Side-chain swaps in a minibinder against a PaaI family thioesterase

The starting design was a 76-residue minibinder, built largely of strands, that found no reliable resting place on its target, a PaaI family thioesterase from Alphaproteobacteria.

Target sequence: MSDAFSFVPDPDHSGWMRWELRDPTRFNAFLGPILTRLEGDKALVRMATERRHSNLADSTHGGALLGFMDAALFAAARTFGVLSAGGAVTLDLSAQFIGTSRIGEPIVAEVELLRETGRMLFMRGLVKQDDAILASFSGTVRKSSPRA

Starting design: GKPTVTVEFDLENNMATVTDADGNTFVTAIFLRPIKGTDDKQARFIYTDKDGNDKTVKTTIPKDAEPIYRTTATVN

The predicted pose of the binder on its target:
Amino acid sequence: MSDAFSFVPDPDHSGWMRWELRDPTRFNAFLGPILTRLEGDKALVRMATERRHSNLADSTHGGALLGFMDAALFAAARTFGVLSAGGAVTLDLSAQFIGTSRIGEPIVAEVELLRETGRMLFMRGLVKQDDAILASFSGTVRKSSPRA
Amino acid sequence: GKPTVTVEFDLENNMATVTDADGNTFVTAIFLRPIKGTDDKQARFIYTDKDGNDKTVKTTIPKDAEPIYRTTATVN
């Protein structure tokens, strides 16, 4: 349960951690591998975009972007060292879609940890492709209780 | 009491390798936070041990630490 995701150095991207769901039949595996690294006080969360993420205009589907933003909250929290490998839940995710993406190029969420309490993580971020802002978002994650 | 581990920090890549008393190793990312009144930094991170239990490590990184910095730390 608490080890549902691997979080290990990525062999193909020096300086990046690979955050990957072990069970390939669940939703986060559909997104594909997610890479993270710290840069200053932000976590960079990176995902490749492929045809399965596309809308009819060959941009990233809004649902895929929302799924990525949700995953990025957890990947970033793990990278910040404030979320164990165990379960946690999204309490709130609010997003603005701003720009258009190109399928075939990676997208990166720049995530900030605004506040950590005993049970809550408050975060915000921007999703970018190159210098273009694709979306802005904020989210709240409730941490699971430690296993006793 | 609280067990200790050996930690090797790779400060250029913001990563840590934890070695427990049995020699098992675990790699994770670290987040360095400022400490009021000093240029030293606090390293805080979580790793999952061999039994699947999450362990928190919190320790101080001296401002003059080498890019590869080794220390011992208490596990919570």

All structures and effects described here were predicted by computer, and none was measured. Each step was made on the best design so far and compared with it. Swaps always refer to binder residues.

1. I30S, in a loop, was predicted to improve binding greatly. The binder now settled on the target, though S30 itself only grazed target L38. So little contact does not explain the gain; the small polar side chain may have suited the loop better than isoleucine. The swap was carried forward.

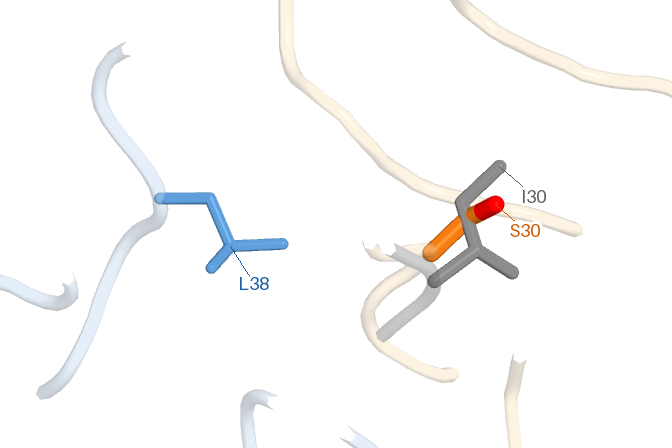
I30S beside target L38, with the old side chain in gray, the new one in orange and target residues in blue. Throughout, dashed lines are the polar contacts of just the one model drawn; the description keeps to bonds found in a majority of the models.

2. R44G, in strand 5, was predicted to impair binding severely. R44 had formed a salt bridge with target E116 and a hydrogen bond to the backbone of target G81. Glycine offers no side chain for either and can also loosen a strand. The binder lost its defined placement, and R44 was retained.

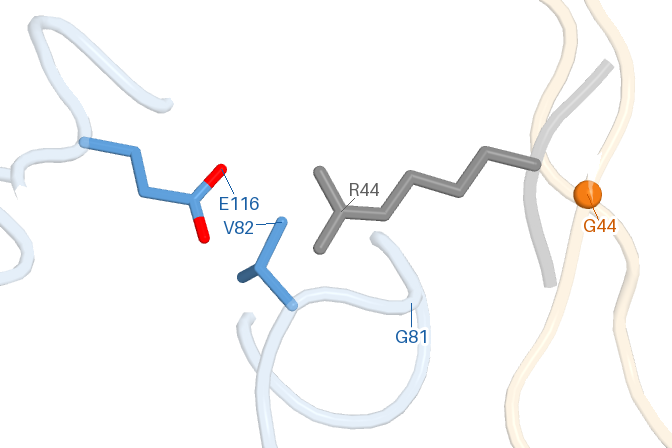
R44G with target G81, V82 and E116.

3. Predicted binding improved with N14Y, in strand 2. The asparagine had rested on target L38 alone, whereas tyrosine lay across L38, E39 and G40 and hydrogen-bonded to the G40 backbone. Its longer reach and polar tip probably suited this stretch. Nearby, binder A29 shifted from target F7 to L38, and binder N13 and M15 lost some packing. Y14 was kept.

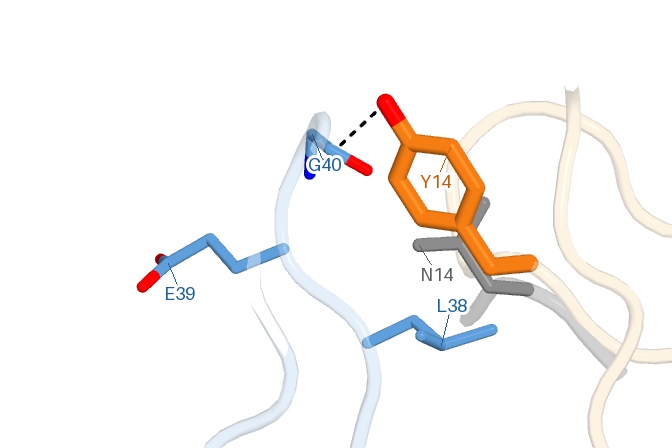
N14Y with target L38, E39 and G40.

4. F31I, in strand 4, left predicted binding essentially unchanged. Phenylalanine had touched target L38, D41 and F80, while isoleucine reached only F80. The ring's wider coverage apparently mattered little, although new contact between binder D54 and target S84 may have compensated. The swap was not adopted.

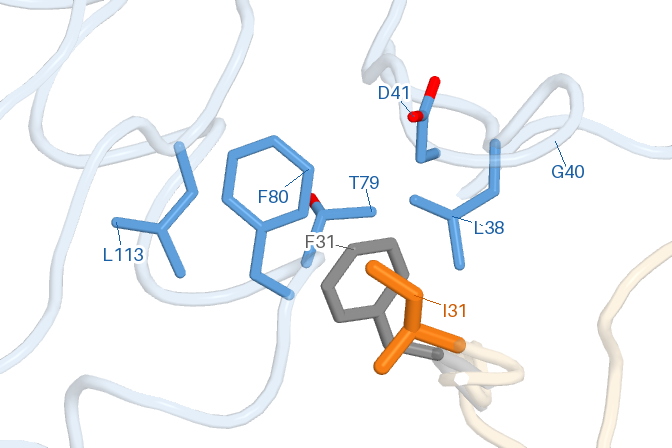
F31I with target L38, D41 and F80.

5. I46S, in strand 5, sharply impaired predicted binding. I46 had nestled against target R78, G81, L83 and S84, with its backbone hydrogen-bonded to R78. With serine, no dependable arrangement emerged, probably because it was too small and polar to fill that space. Isoleucine stayed.

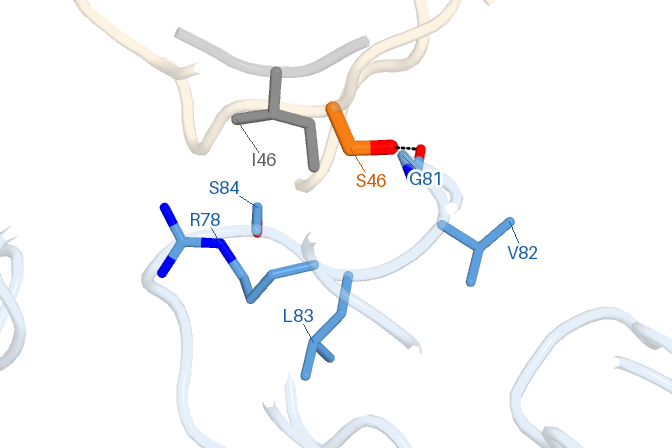
I46S with target R78, G81, L83 and S84.

6. R44A was predicted to impair binding heavily. It removed the arginine's links to target E116 and G81 and its packing against G81 and V82, leaving the binder's position uncertain. Since alanine fared like glycine, the missing side chain was a likelier cause than backbone flexibility. The swap was dropped.

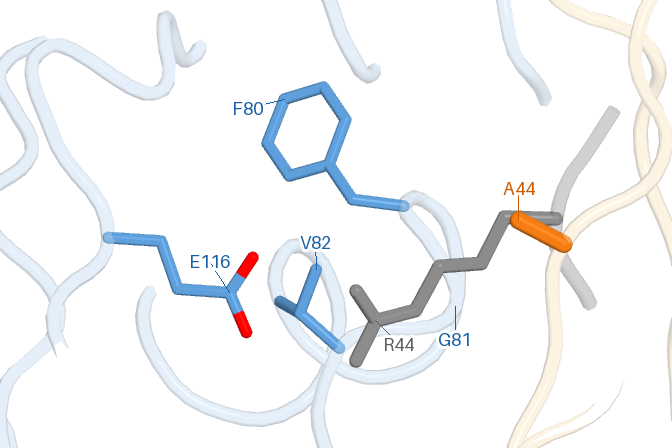
R44A with target G81, V82 and E116.

7. F45L, in strand 5, made little difference to predicted binding. Both residues merely brushed target G81, consistent with a side chain pointing away from the face used by its neighbours R44 and I46. R44 lost some packing at no evident net cost. F45 remained.

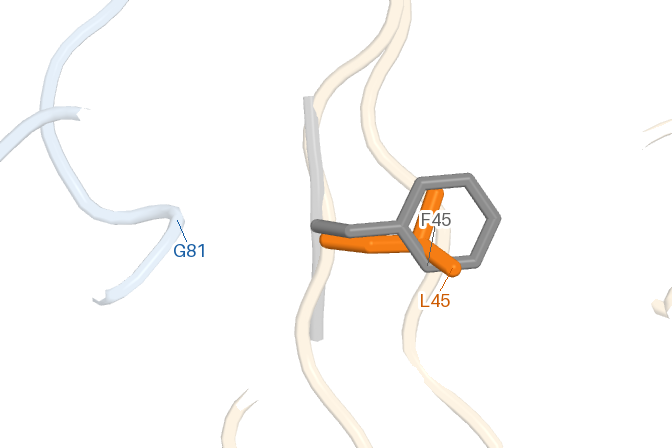
F45L beside target G81.

8. Together, E12K in a loop, A29P in strand 3 and F31H in strand 4 were predicted to improve binding. Position 12 had no lasting contact before or after. A29 had touched only target L38, but proline fitted against F7, M17, L38 and T79, a largely nonpolar patch. H31 held on to target F80 and gave up L38 and D41. The proline's packing was a plausible contributor, but no swap was tested alone. All three were carried forward.

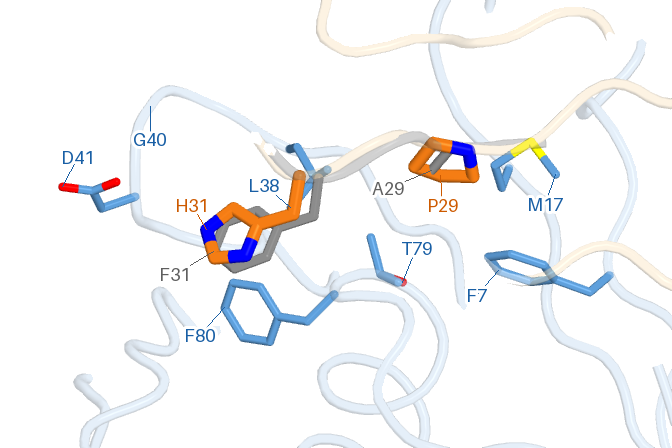
A29P and F31H with target F7, M17, L38, T79 and F80.

9. T28N and P29R in strand 3, combined with L32A in strand 4, caused a large predicted loss of binding. The model could no longer place the binder with assurance. T28 had only skimmed target F7, M17 and R78, and L32 had skimmed D41. Replacing the well-packed proline with a long, charged arginine was a likely cause, though not an isolated one. The set was discarded.

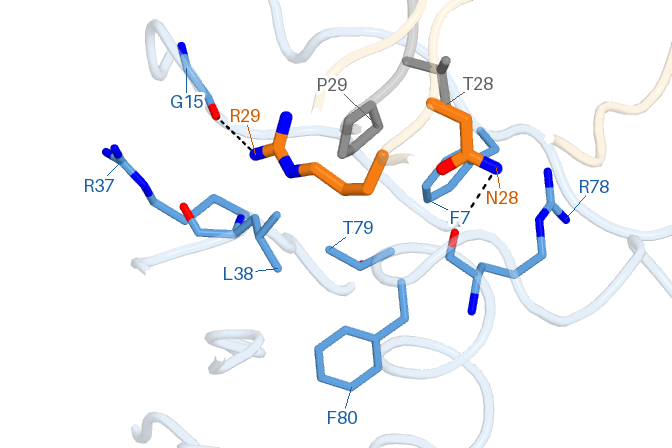
P29R and T28N with target F7, L38, R78 and T79.

10. P29Y alone was predicted to impair binding greatly. Proline's fit against target F7, M17, L38 and T79 gave way to no settled complex. Alanine had been tolerated here, so the site probably lacked room for a large side chain, which would also fit the result with arginine. P29 stayed.

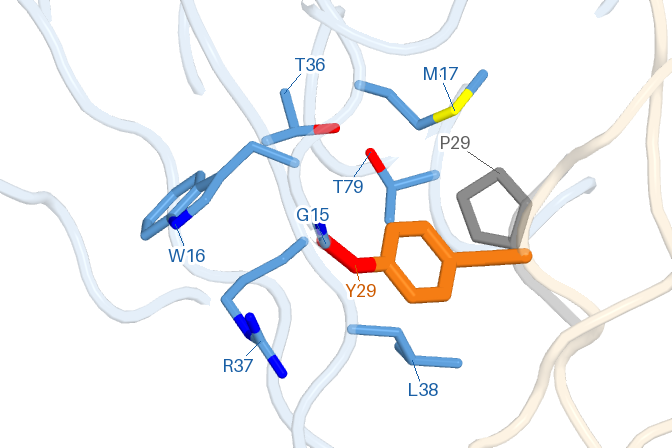
P29Y with target M17, L38 and T79.

11. With L32F, predicted binding was impaired. Leucine's faint touch on target D41 disappeared, and phenylalanine found no steady partner. Binder R44 lost its packing on target V82, while binder T48 gained a hydrogen bond to target R78. These shifts do not clearly explain the decline. L32 was retained.

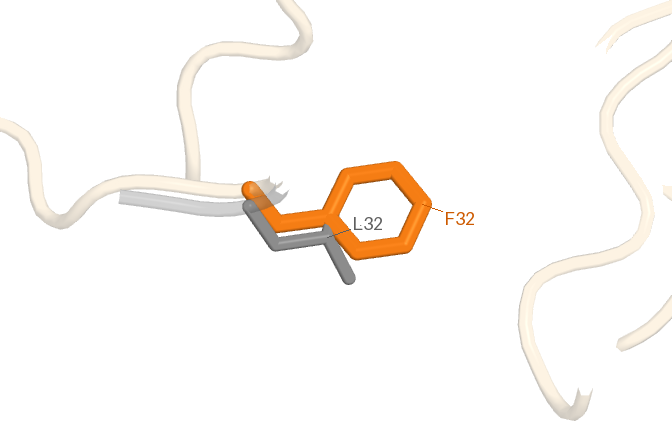
L32F, with no target residue close enough to be drawn.

12. I46W was predicted to impair binding. Tryptophan kept the isoleucine's contacts and added a hydrogen bond to the backbone of target L83. However, binder R44 lost its hold on target G81 and V82, and binder D54 lost its hydrogen bond to target A85. The bulky ring may have nudged these residues out of position. It was not kept.

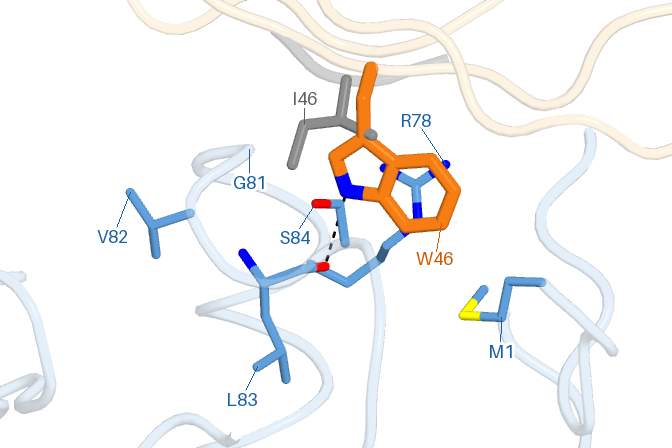
I46W with target R78, G81, L83 and S84.

13. D54N, in strand 6, had no appreciable effect on predicted binding. Aspartate's hydrogen bond to the backbone of target A85 was exchanged for one to target D3 and packing on S84, and binder T48 bonded to target R78. The trade appeared even, suggesting that the negative charge was dispensable. D54 remained.

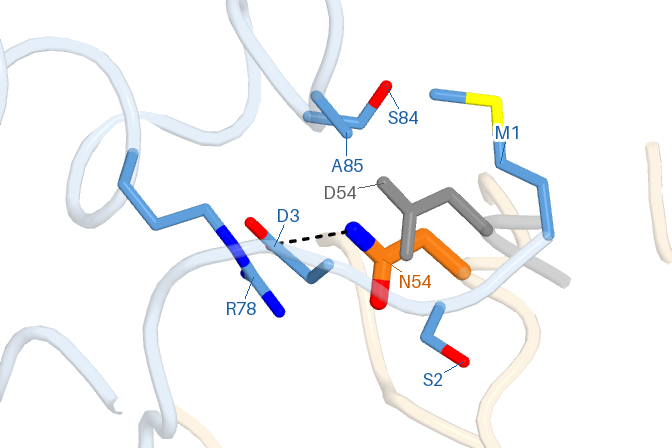
D54N with target D3, S84 and A85.

14. A steep fall in predicted binding followed I46E. The packing on target R78, G81, L83 and S84 was lost along with any trustworthy placement. Despite the positive R78 nearby, burying a carboxylate here was probably too costly, in line with the serine result. Isoleucine was retained.

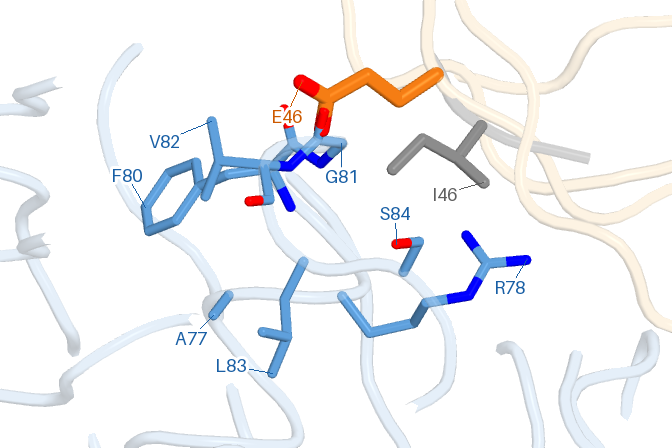
I46E, laid onto the earlier design's pose, with target R78, G81, L83 and S84.

15. T28F impaired predicted binding. Phenylalanine pressed on target F7 and M17, which threonine had only grazed, but no longer reached R78. Binder R44 lost contact with target V82, and binder T48 gained a bond to R78. The ring may have disturbed the overall fit, though the contacts leave the cause open. T28 stayed.

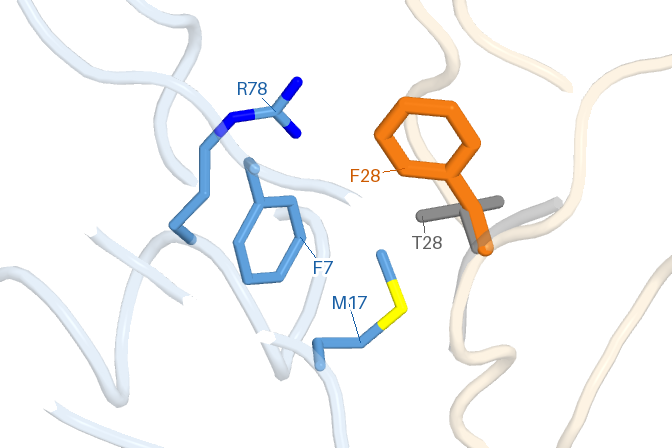
T28F with target F7, M17 and R78.

16. T48I, in strand 5, was predicted to impair binding. Threonine had lightly touched target R78, whereas isoleucine lay against D3. Binder I46 lost its backbone hydrogen bond to R78 and its packing on R78 and S84, so the swap probably unsettled this neighbouring anchor. It was dropped.

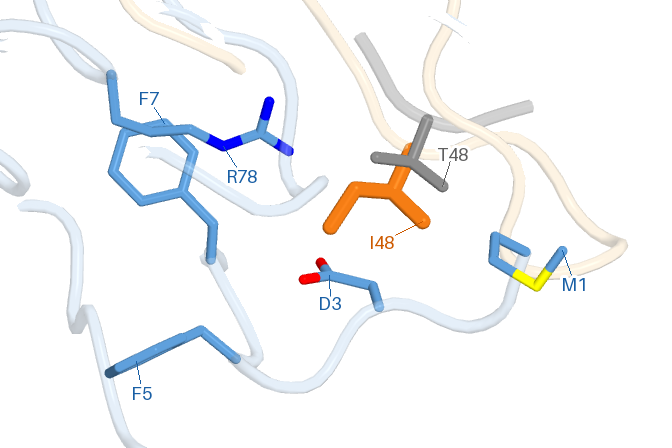
T48I with target D3 and R78.

17. M15S in strand 2, made with L32A and T48M, was predicted to impair binding severely. Positions 15 and 32 lost their slight contacts with target M17 and D41, respectively, and position 48 moved from target R78 to S6. Binder H31 gained a hydrogen bond to D41. Binder D54 formed a salt bridge with R78 but also approached the like-charged target D3. These contacts neither explain the size of the loss nor single out a swap. None was adopted.

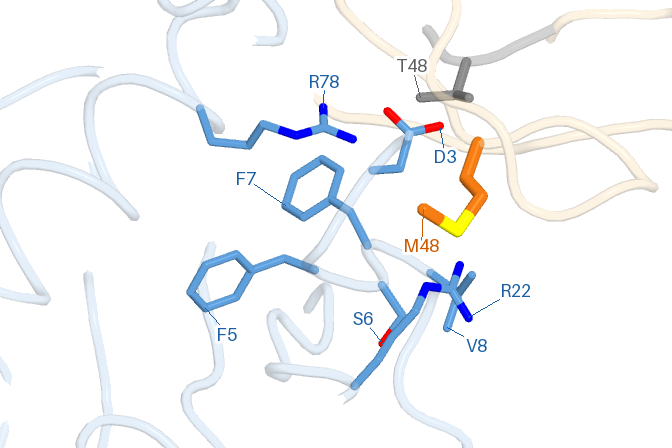
T48M with target D3, S6 and R78.

The best design overall was the one from step 8, carrying K12, Y14, P29, S30 and H31. It had a confidently modelled interface and was predicted to bind far better than the start.

Final design: GKPTVTVEFDLKNYMATVTDADGNTFVTPSHLRPIKGTDDKQARFIYTDKDGNDKTVKTTIPKDAEPIYRTTATVN

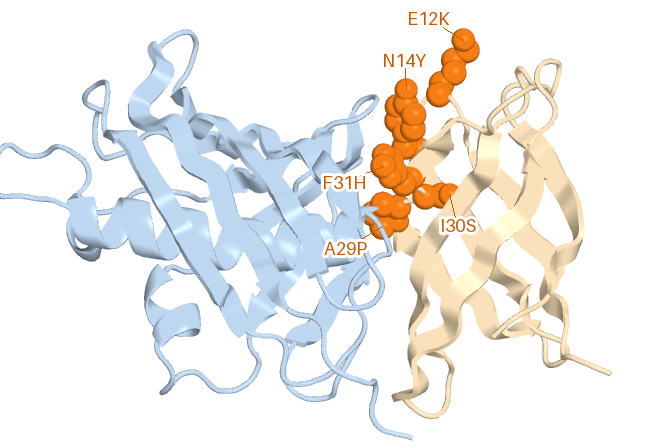
The whole final complex, with the target in pale blue, the binder in pale orange and side chains that differ from the start as orange spheres.

For this target, the predictions favor two anchors on the binder's strand 5. Position 44 needs a long, positive side chain such as arginine to reach target E116 and the G81 backbone. Position 46 needs a medium-sized nonpolar one such as isoleucine against target R78, G81, L83 and S84. Beside these, the predictions favor a compact residue at binder position 29, facing target F7, M17, L38 and T79, tyrosine at 14 along target L38 to G40, and serine over isoleucine at 30.

Binder position 31, on target F80, and positions 45 and 54 tolerated the changes tried. Binder V27 on target P9 and binder R33, paired with target E116, completed the interface but were never varied.

The predictions argue against shortening R44, placing polar, charged or oversized residues at 46, and adding bulk at 29. Larger nonpolar side chains at the marginal binder positions 28, 32 and 48 were also disfavored. Extra local contact was often a poor trade when it came with a looser hold by R44 or I46.